Biochemist: The site on the exodeoxyribonuclease 7 small subunit mixes oily helical surfaces with charged side chains. How does a minibinder cover the first without stranding the second away from water?

The target is: MTNAGTDDANADVREFGYERARDELVNVVKMLEQGGLDLDDSLQLWERGEALAQRCEEHLAGARERVEQALSLTDDEDEDDEYEDEDED

The starting binder is: QKKKKKKKKKKKKKKEEKEEIIEELEEWAVVAGLKQALATIILRRIKKRIDKDDDDDDDEDEDLEKLIKKIEKRLKKWRAWLKIIRKILKKLQ

Backbone model:
């Protein structure tokens, strides 16, 4: 139905949320793993998978700073729990 | 008792932040793994097409070889990224 011209059939992916993009990416991988597609169909599916993966990464990019925070948390977490227990005798 | 309660509250908040970061990292790892699977499968299919038969179609083979190189470069990058994510997750968990 759609004649995307120079844009591709994967333009719809730009409107996907993370979960939909991830779920469809999983389906693409499954279809490619099953085989039975010729190379042209496989390449079309792979291009869709690439667009879906990029969409997922766009959603996760806001969390990239949190990954850097996670690295900081791992390094800074030692001995921050110091409070005095009852050591009195 | 105030001091202990305040520290317990701080620990709980910090633990919740860690859990949120762990979930985001796990999603990064899922996506990186799926990209790695995509690349691995399509590389196999392209290389099989080139090997299967055709001396006749030099232009197609050349285009496919360029695509192979592009995908292999990406695959190395995603493999490295996935290793990093898994190391961080192991430290946080």
């Amino acid at each position: 139905m759609t004649n995307a011209g120079t844009d591709d059939a994967n333009a719809d992916v730009r409107e996907f949320g993370y979960e939909r993009a991830r779920d469809e990416l999983v389906n693409v991988v499954k279809m490619l793993e099953q085989g039975g597609l010729d190379l042209d169909d496989s390449l079309q599916l792979w291009e869709r998978g690439e667009a879906l993966a990029q969409r997922c990464e766009e959603h996760l990019a806001g969390a990239r700073e949190r990954v850097e925070q996670a690295l900081s948390l791992t390094d800074d977490e030692d001995e921050d729990d110091e409070y005095e227990d009852e050591d009195e005798d | 008792q105030k001091k202990k309660k305040k520290k317990k509250k701080k620990k709980k908040k910090k633990k919740e932040e860690k859990e949120e970061i762990i979930e985001e990292l796990e999603e990064w790892a899922v996506v990186a793994g799926l990209k790695q699977a995509l690349a691995t499968i399509i590389l196999r299919r392209i290389k099989k097409r080139i090997d299967k038969d055709d001396d006749d179609d030099d232009d197609e083979d050349e285009d496919l070889e360029k695509l192979i190189k592009k995908i292999e470069k990406r695959l190395k990058k995603w493999r490295a990224w996935l290793k990093i994510i898994r190391k961080i997750l192991k430290k946080l968990q």

Structural biologist: All structures and outcomes here are computed, with no experiment behind them. Each variant changes the working design, the best binder so far.

Biochemist: Should I avoid methionine in place of Trp28 and Leu34, with lysine in place of Asp59 and Arg74?

Structural biologist: No, predicted binding improves, and this becomes the working design. On the binder's first helix, Met28 keeps target Leu60 and trades Arg64 for Ala63 and Val67, perhaps because a flexible chain suits that nonpolar patch. Positions 34 and 74 keep their partners, and 59 has none. No single change can take the credit.

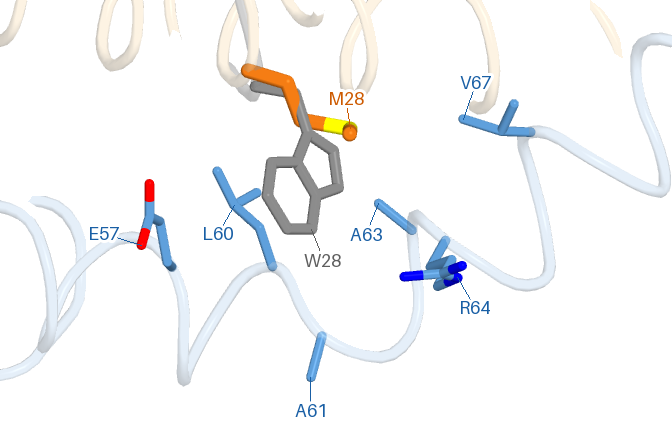
Methionine (orange) in place of Trp28 (gray), with target Leu60, Ala63, Arg64 and Val67 (blue). Dashes in these pictures mark polar contacts in a single prediction; some don't hold up in repeat predictions, and the text doesn't count them.

Biochemist: Would ordering glutamine in place of Glu27, leucine in place of Lys35 and proline in place of Leu67 give me a better binder?

Structural biologist: No, a worse one is predicted. Salt bridges to target Arg22 and Glu57 disappear, Leu35 settles toward target Trp46, and the binder shifts. Proline may also disturb the binder's second helix.

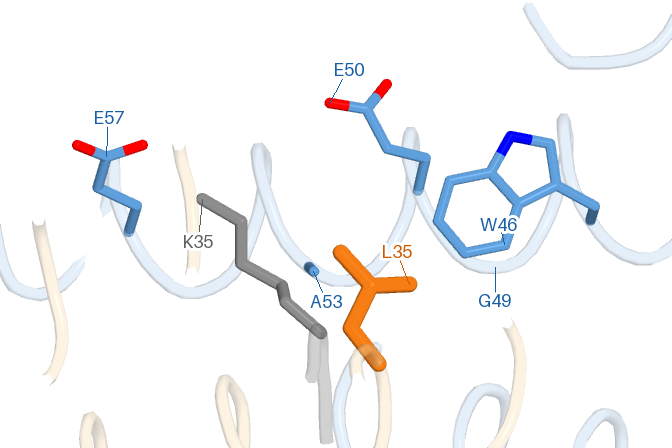
Leucine in place of Lys35, with target Trp46, Glu50 and Glu57.

Biochemist: Does arginine in place of Lys6, with valine in place of Ile42, strengthen or weaken binding?

Structural biologist: Neither; predicted binding stays about the same. Position 6 has no lasting partner. The shorter Val42 loses target Ser42 and Leu43 but retains Trp46, which may suffice.

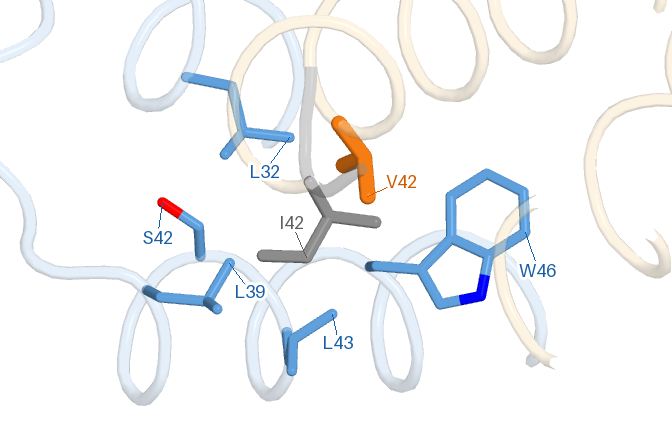
Valine in place of Ile42, with target Ser42, Leu43 and Trp46.

Biochemist: Hypothetically, would arginine in place of Lys35 and lysine in place of Arg49 make the binder worse or better?

Structural biologist: Neither, as modelled. Arg35 pairs with both target Glu50 and Glu57, but binder Lys74 loses its bridge to Glu50, possibly offsetting the gain. Position 49 still rests against target Leu39.

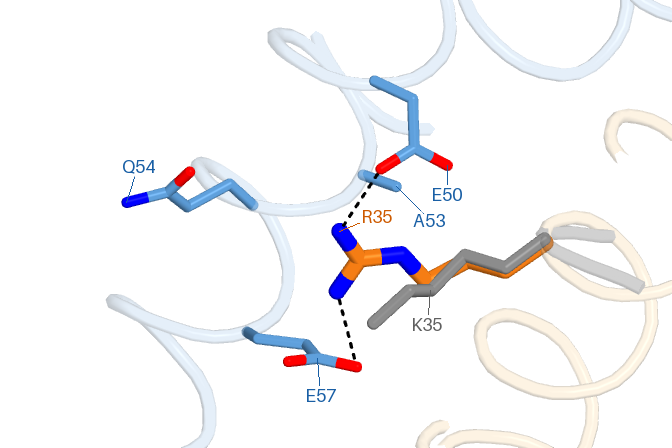
Arginine in place of Lys35, with target Glu50 and Glu57.

Biochemist: Would you expect isoleucine in place of Val31, arginine in place of Lys35 and glycine in place of Ala39 to loosen the hold?

Structural biologist: No, the predicted hold is essentially unchanged. Ile31 adds target Tyr18, Arg35 bridges to target Glu50 instead of Glu57, and Gly39 nearly loses target Trp46. These may balance out.

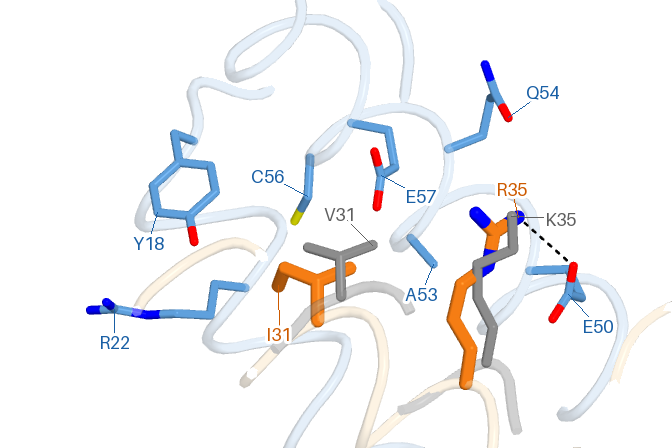
Isoleucine in place of Val31 and arginine in place of Lys35, with target Tyr18, Glu50 and Glu57.

Biochemist: Should I avoid glutamate in place of Lys3, alanine in place of Met28 and glutamine in place of Ile41?

Structural biologist: Not necessarily; the prediction is neutral. Gln41 keeps target Leu32 and Glu33, and Glu3 has no stable partner. Ala28 gives up most of methionine's packing, but binder Trp81 reaches target Ala63 and Arg64, perhaps compensating.

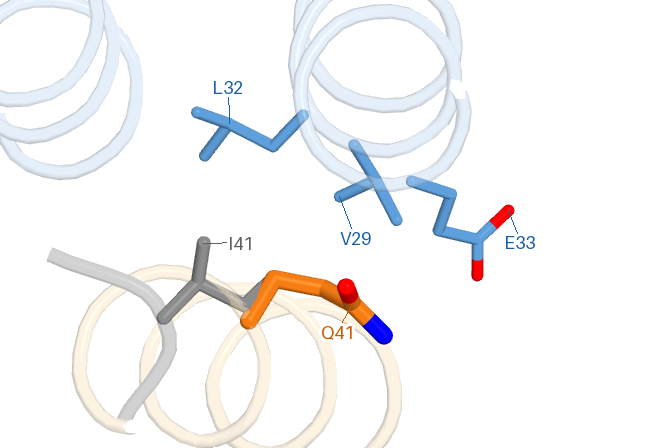
Glutamine in place of Ile41, with target Leu32 and Glu33.

Biochemist: Would leucine in place of Met28 and tryptophan in place of Val31 give me a better binder?

Structural biologist: No, predicted binding is worse. Leu28 loses target Val67. Trp31 touches more of the target and hydrogen-bonds to its Ala53 backbone, but binder Lys35 loses its salt bridge to target Glu57. The bulky ring may crowd that pair apart.

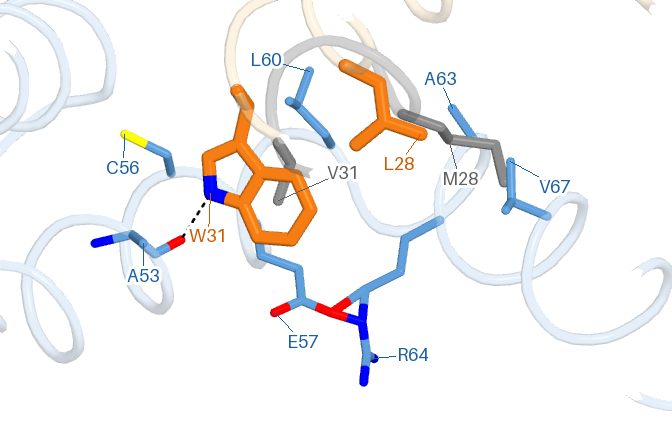
Tryptophan in place of Val31 and leucine in place of Met28, with target Ala53, Glu57 and Leu60, the old binder overlaid on the new pose.

Biochemist: Is arginine in place of Lys4, with valine in place of Ile42, predicted to strengthen or weaken binding?

Structural biologist: Neither; the prediction hardly moves. Arg4 finds no lasting partner, and Val42 again keeps only target Trp46. The working design retains Ile42.

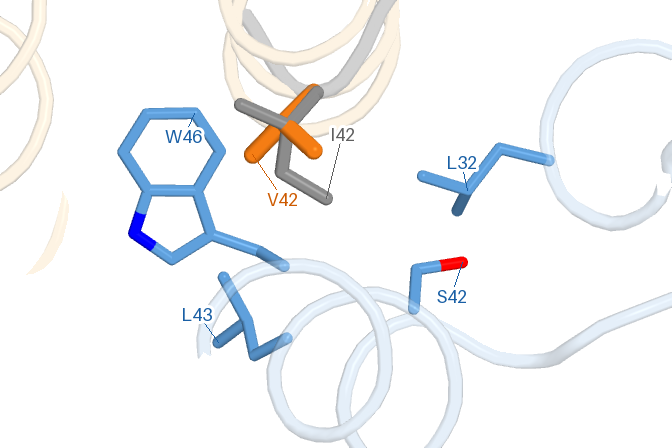
Valine in place of Ile42, with target Leu43 and Trp46, the old binder overlaid on the new pose.

Biochemist: Would tyrosine in place of Met34 and leucine in place of Ile71 make binding worse or better?

Structural biologist: Worse, by prediction. Position 34 still meets target Leu25, Val26 and Val29, and 71 still meets target Trp46. Contacts elsewhere come and go without clearly explaining the drop.

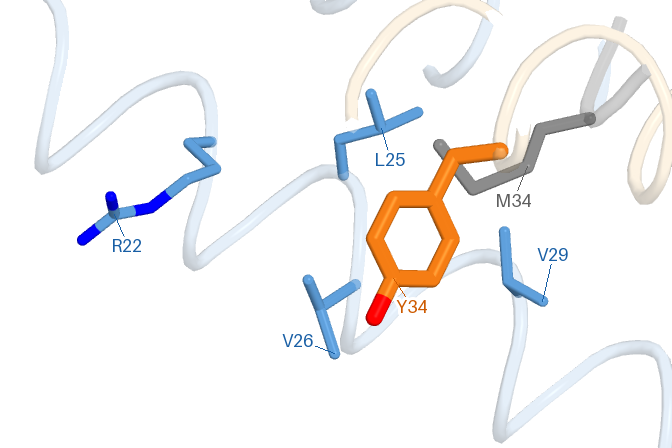
Tyrosine in place of Met34, with target Leu25, Val26 and Val29.

Biochemist: Would you expect leucine in place of Lys3 and tyrosine in place of Trp78 to loosen the hold?

Structural biologist: No, the modelled hold tightens, and both changes are carried forward. On the second helix, position 78 leaves target Trp46 and hydrogen-bonds to Glu50, while binder Lys74 now lies against Trp46. Tyrosine's hydroxyl suits a carboxylate and Leu3 has no stable contact, though neither change is tested alone.

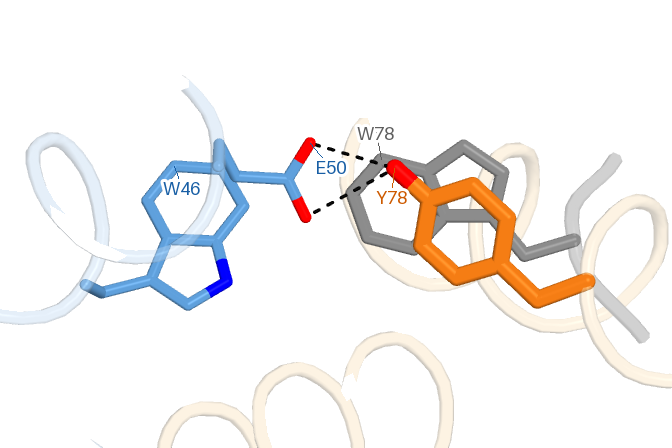
Tyrosine in place of Trp78, with target Trp46 and Glu50.

Biochemist: Should asparagine in place of Leu25, with isoleucine in place of Val31, be avoided?

Structural biologist: Not necessarily; it computes as neutral. Binder Asn25 loses target Val67, while Ile31 adds the target's own Leu25, so one nonpolar contact may replace another.

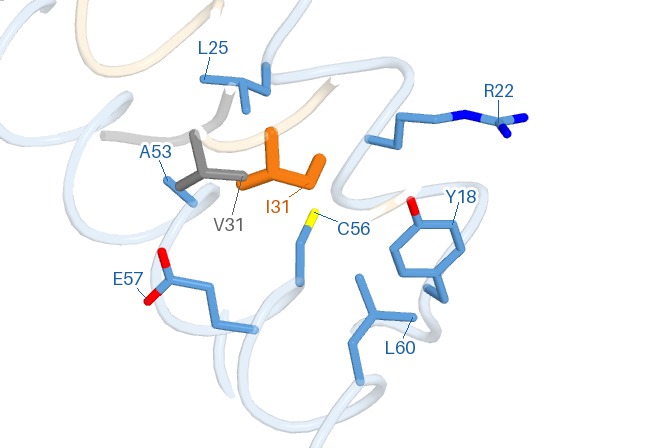
Isoleucine in place of Val31, with target Leu25, Ala53 and Cys56.

Biochemist: Would ordering isoleucine in place of both Glu24 and Val31, with methionine in place of Leu38, give me a better binder?

Structural biologist: Yes, a better one is predicted, and it becomes the working design. Ile24 gives up a salt bridge to target Arg66 and adds Leu60 and Arg64 to its Ala63 contact. Ile31 gains target Leu25 and Glu57. Met38 keeps target Val29 and Gly49 and adds Leu25, Leu32 and Trp46. Broader nonpolar coverage plausibly helps, although the whole binder also shifts.

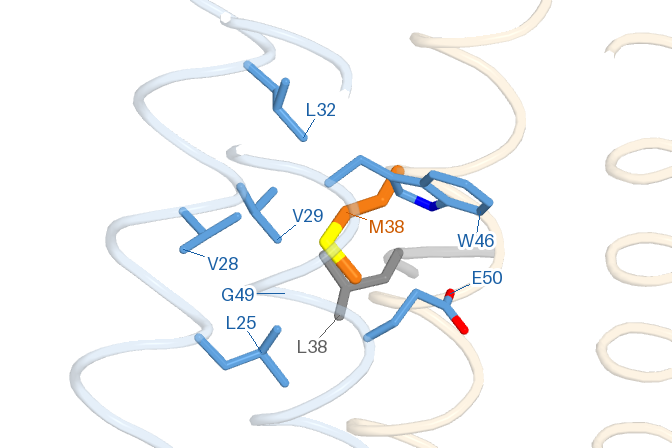
Methionine in place of Leu38, with target Leu25, Val29, Leu32 and Trp46.

Biochemist: Take arginine in place of Met28, alanine in place of Val30, phenylalanine in place of Met38 and glutamine in place of Leu64. Stronger or weaker?

Structural biologist: Predicted to be far weaker. Arg28 puts positive charge near target Arg64, the rigid Phe38 trades target Val29 for Glu50, and positions 30 and 64 lose faint contacts. The binder moves, shedding packing at 20, 24 and 31. Repulsion and crowding may both contribute.

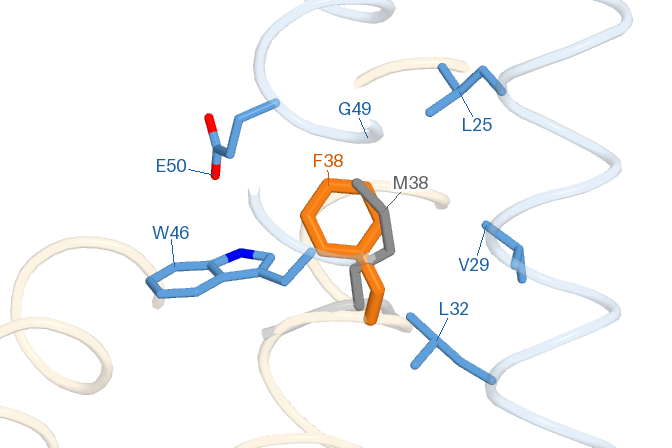
Phenylalanine in place of Met38, with target Val29, Trp46 and Glu50, the old binder overlaid on the new pose.

Biochemist: Hypothetically, would valine in place of Glu17, glutamate in place of Leu25 and tyrosine in place of Ala39 be worse or better?

Structural biologist: Worse, as computed. Val17 loses target Ala70, while Glu25 gains a salt bridge to target Arg64. Tyr39 meets target Trp46 and hydrogen-bonds to Glu50, but binder Lys74 and Tyr78 lose those respective interactions, suggesting competition for the same partners.

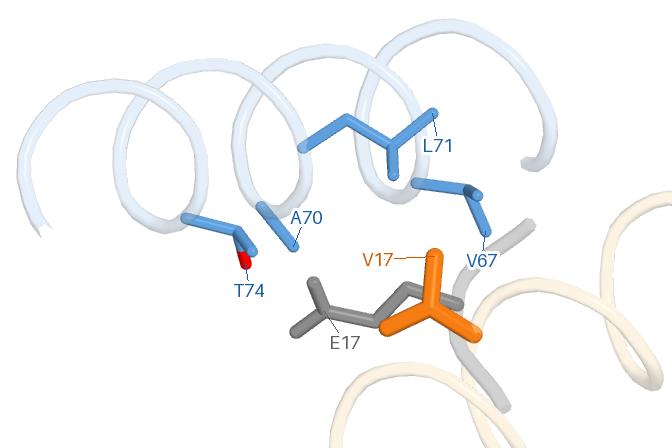
Valine in place of Glu17, with target Ala70 and Leu71.

Biochemist: Would glutamine in place of Lys8, glutamate in place of Lys11, leucine in place of Glu17 and arginine in place of Met28 loosen the hold?

Structural biologist: No, the expected hold is about the same. Positions 8 and 11 lack lasting partners, and Leu17 adds target Val67. Arg28 again sits near target Arg64 but now pairs with Glu57, which may offset the repulsion.

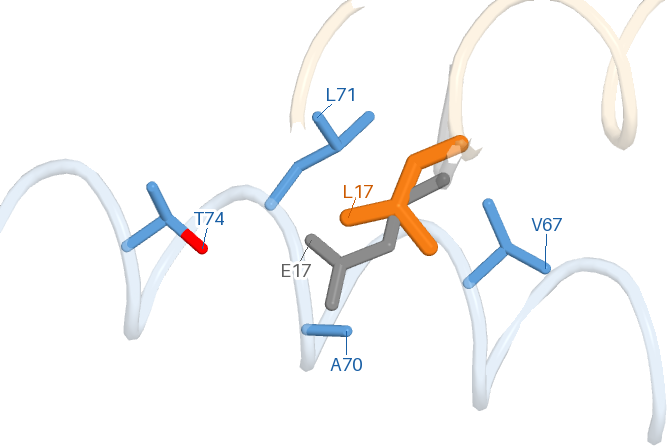
Leucine in place of Glu17, with target Val67, Ala70 and Leu71.

Biochemist: Should I avoid leucine in place of both Glu17 and Ile21?

Structural biologist: No, it boosts predicted binding, and both join the working design. Leu17 adds target Val67 to Ala70 and Leu71, an oily patch that should suit it better than glutamate. Position 21 moves from target Val67 to Glu68. Since Leu17 also appears in a neutral variant, its company seems to matter.

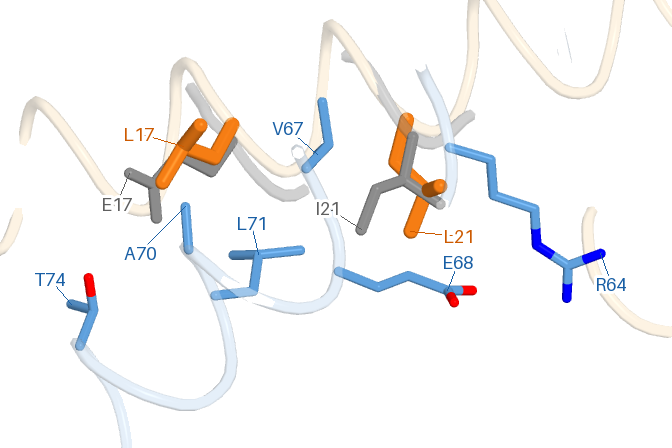
Leucine in place of Glu17 and Ile21, with target Val67, Glu68, Ala70 and Leu71.

Biochemist: Would arginine in place of Glu27 and leucine in place of Met28 give me a better binder?

Structural biologist: No, an equivalent one is predicted. Arg27 replaces a hydrogen bond to target Tyr18 with packing against it. Leu28 keeps target Leu60 and exchanges Arg64 for Glu57.

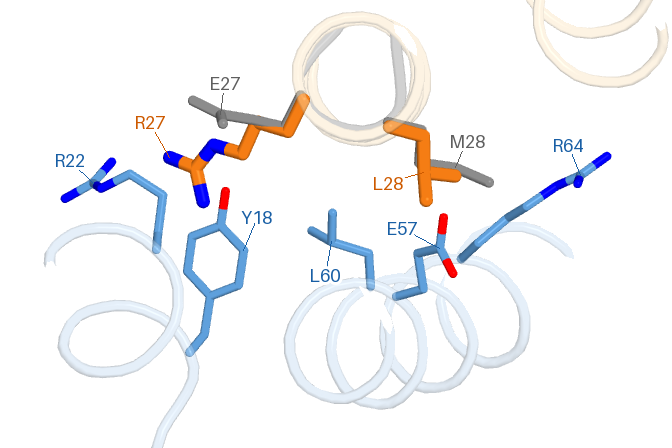
Arginine in place of Glu27 and leucine in place of Met28, with target Tyr18, Glu57 and Leu60.

Biochemist: Do asparagine in place of Lys7, histidine in place of Glu27 and threonine in place of Ile88 strengthen or weaken binding?

Structural biologist: Neither; predicted binding is similar. His27 preserves the hydrogen bond to target Tyr18 and the contact with Leu60. Position 7 still has no stable partner, and 88 still only grazes target Arg64.

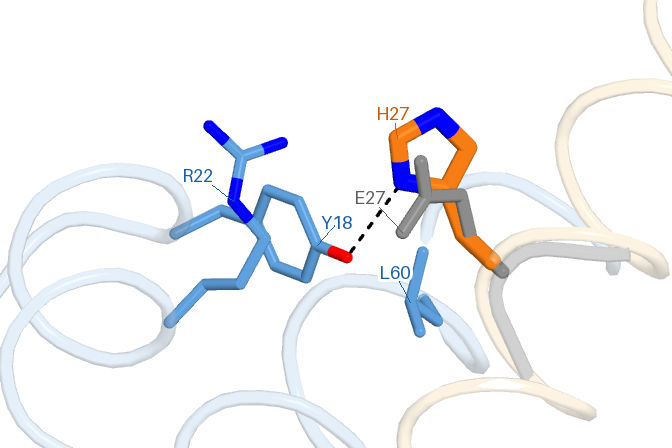
Histidine in place of Glu27, with target Tyr18 and Leu60.

Biochemist: Which design comes out best overall?

Structural biologist: The working design that carries Leu17, Leu21, Ile24, Met28, Ile31, Met34, Met38, Lys74 and Tyr78, plus Leu3 and Lys59 outside the interface. It is predicted to bind far better than the start, with a confidently modelled interface.

Its sequence is: QKLKKKKKKKKKKKKELKEELIEILEEMAVIAGMKQAMATIILRRIKKRIDKDDDDDDKEDEDLEKLIKKIEKKLKKYRAWLKIIRKILKKLQ

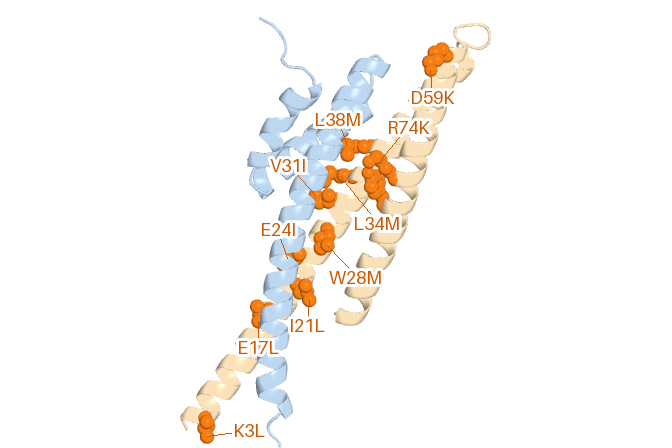
The final complex, with the target pale blue, the binder pale orange and the changed side chains as orange spheres.

Biochemist: So what does this target want from a binder?

Structural biologist: The predictions favor a long nonpolar stripe on the first helix. Leucine at 17 covers target Val67, Ala70 and Leu71, while isoleucine at 24 and methionine at 28 share target Leu60. Isoleucine at 31 meets target Ala53 and Cys56, and flexible methionines at 34 and 38 cover target Leu25 and Val29. Branched side chains at 42 and 71 rest on target Trp46.

Around that stripe, they favor polar partners: a positive residue at 35 for target Glu57, Lys74 and Tyr78 for target Glu50, and Arg45 for target Ser42. Positions 27 and 41 appear more tolerant.

They argue against aromatic rings at 31, 34, 38 and 39, proline within the second helix, and removing the charge at 35. Each warning comes from combined changes, so it remains an inference. Above all, they discourage adding a contact at the expense of a neighbor's salt bridge or hydrogen bond.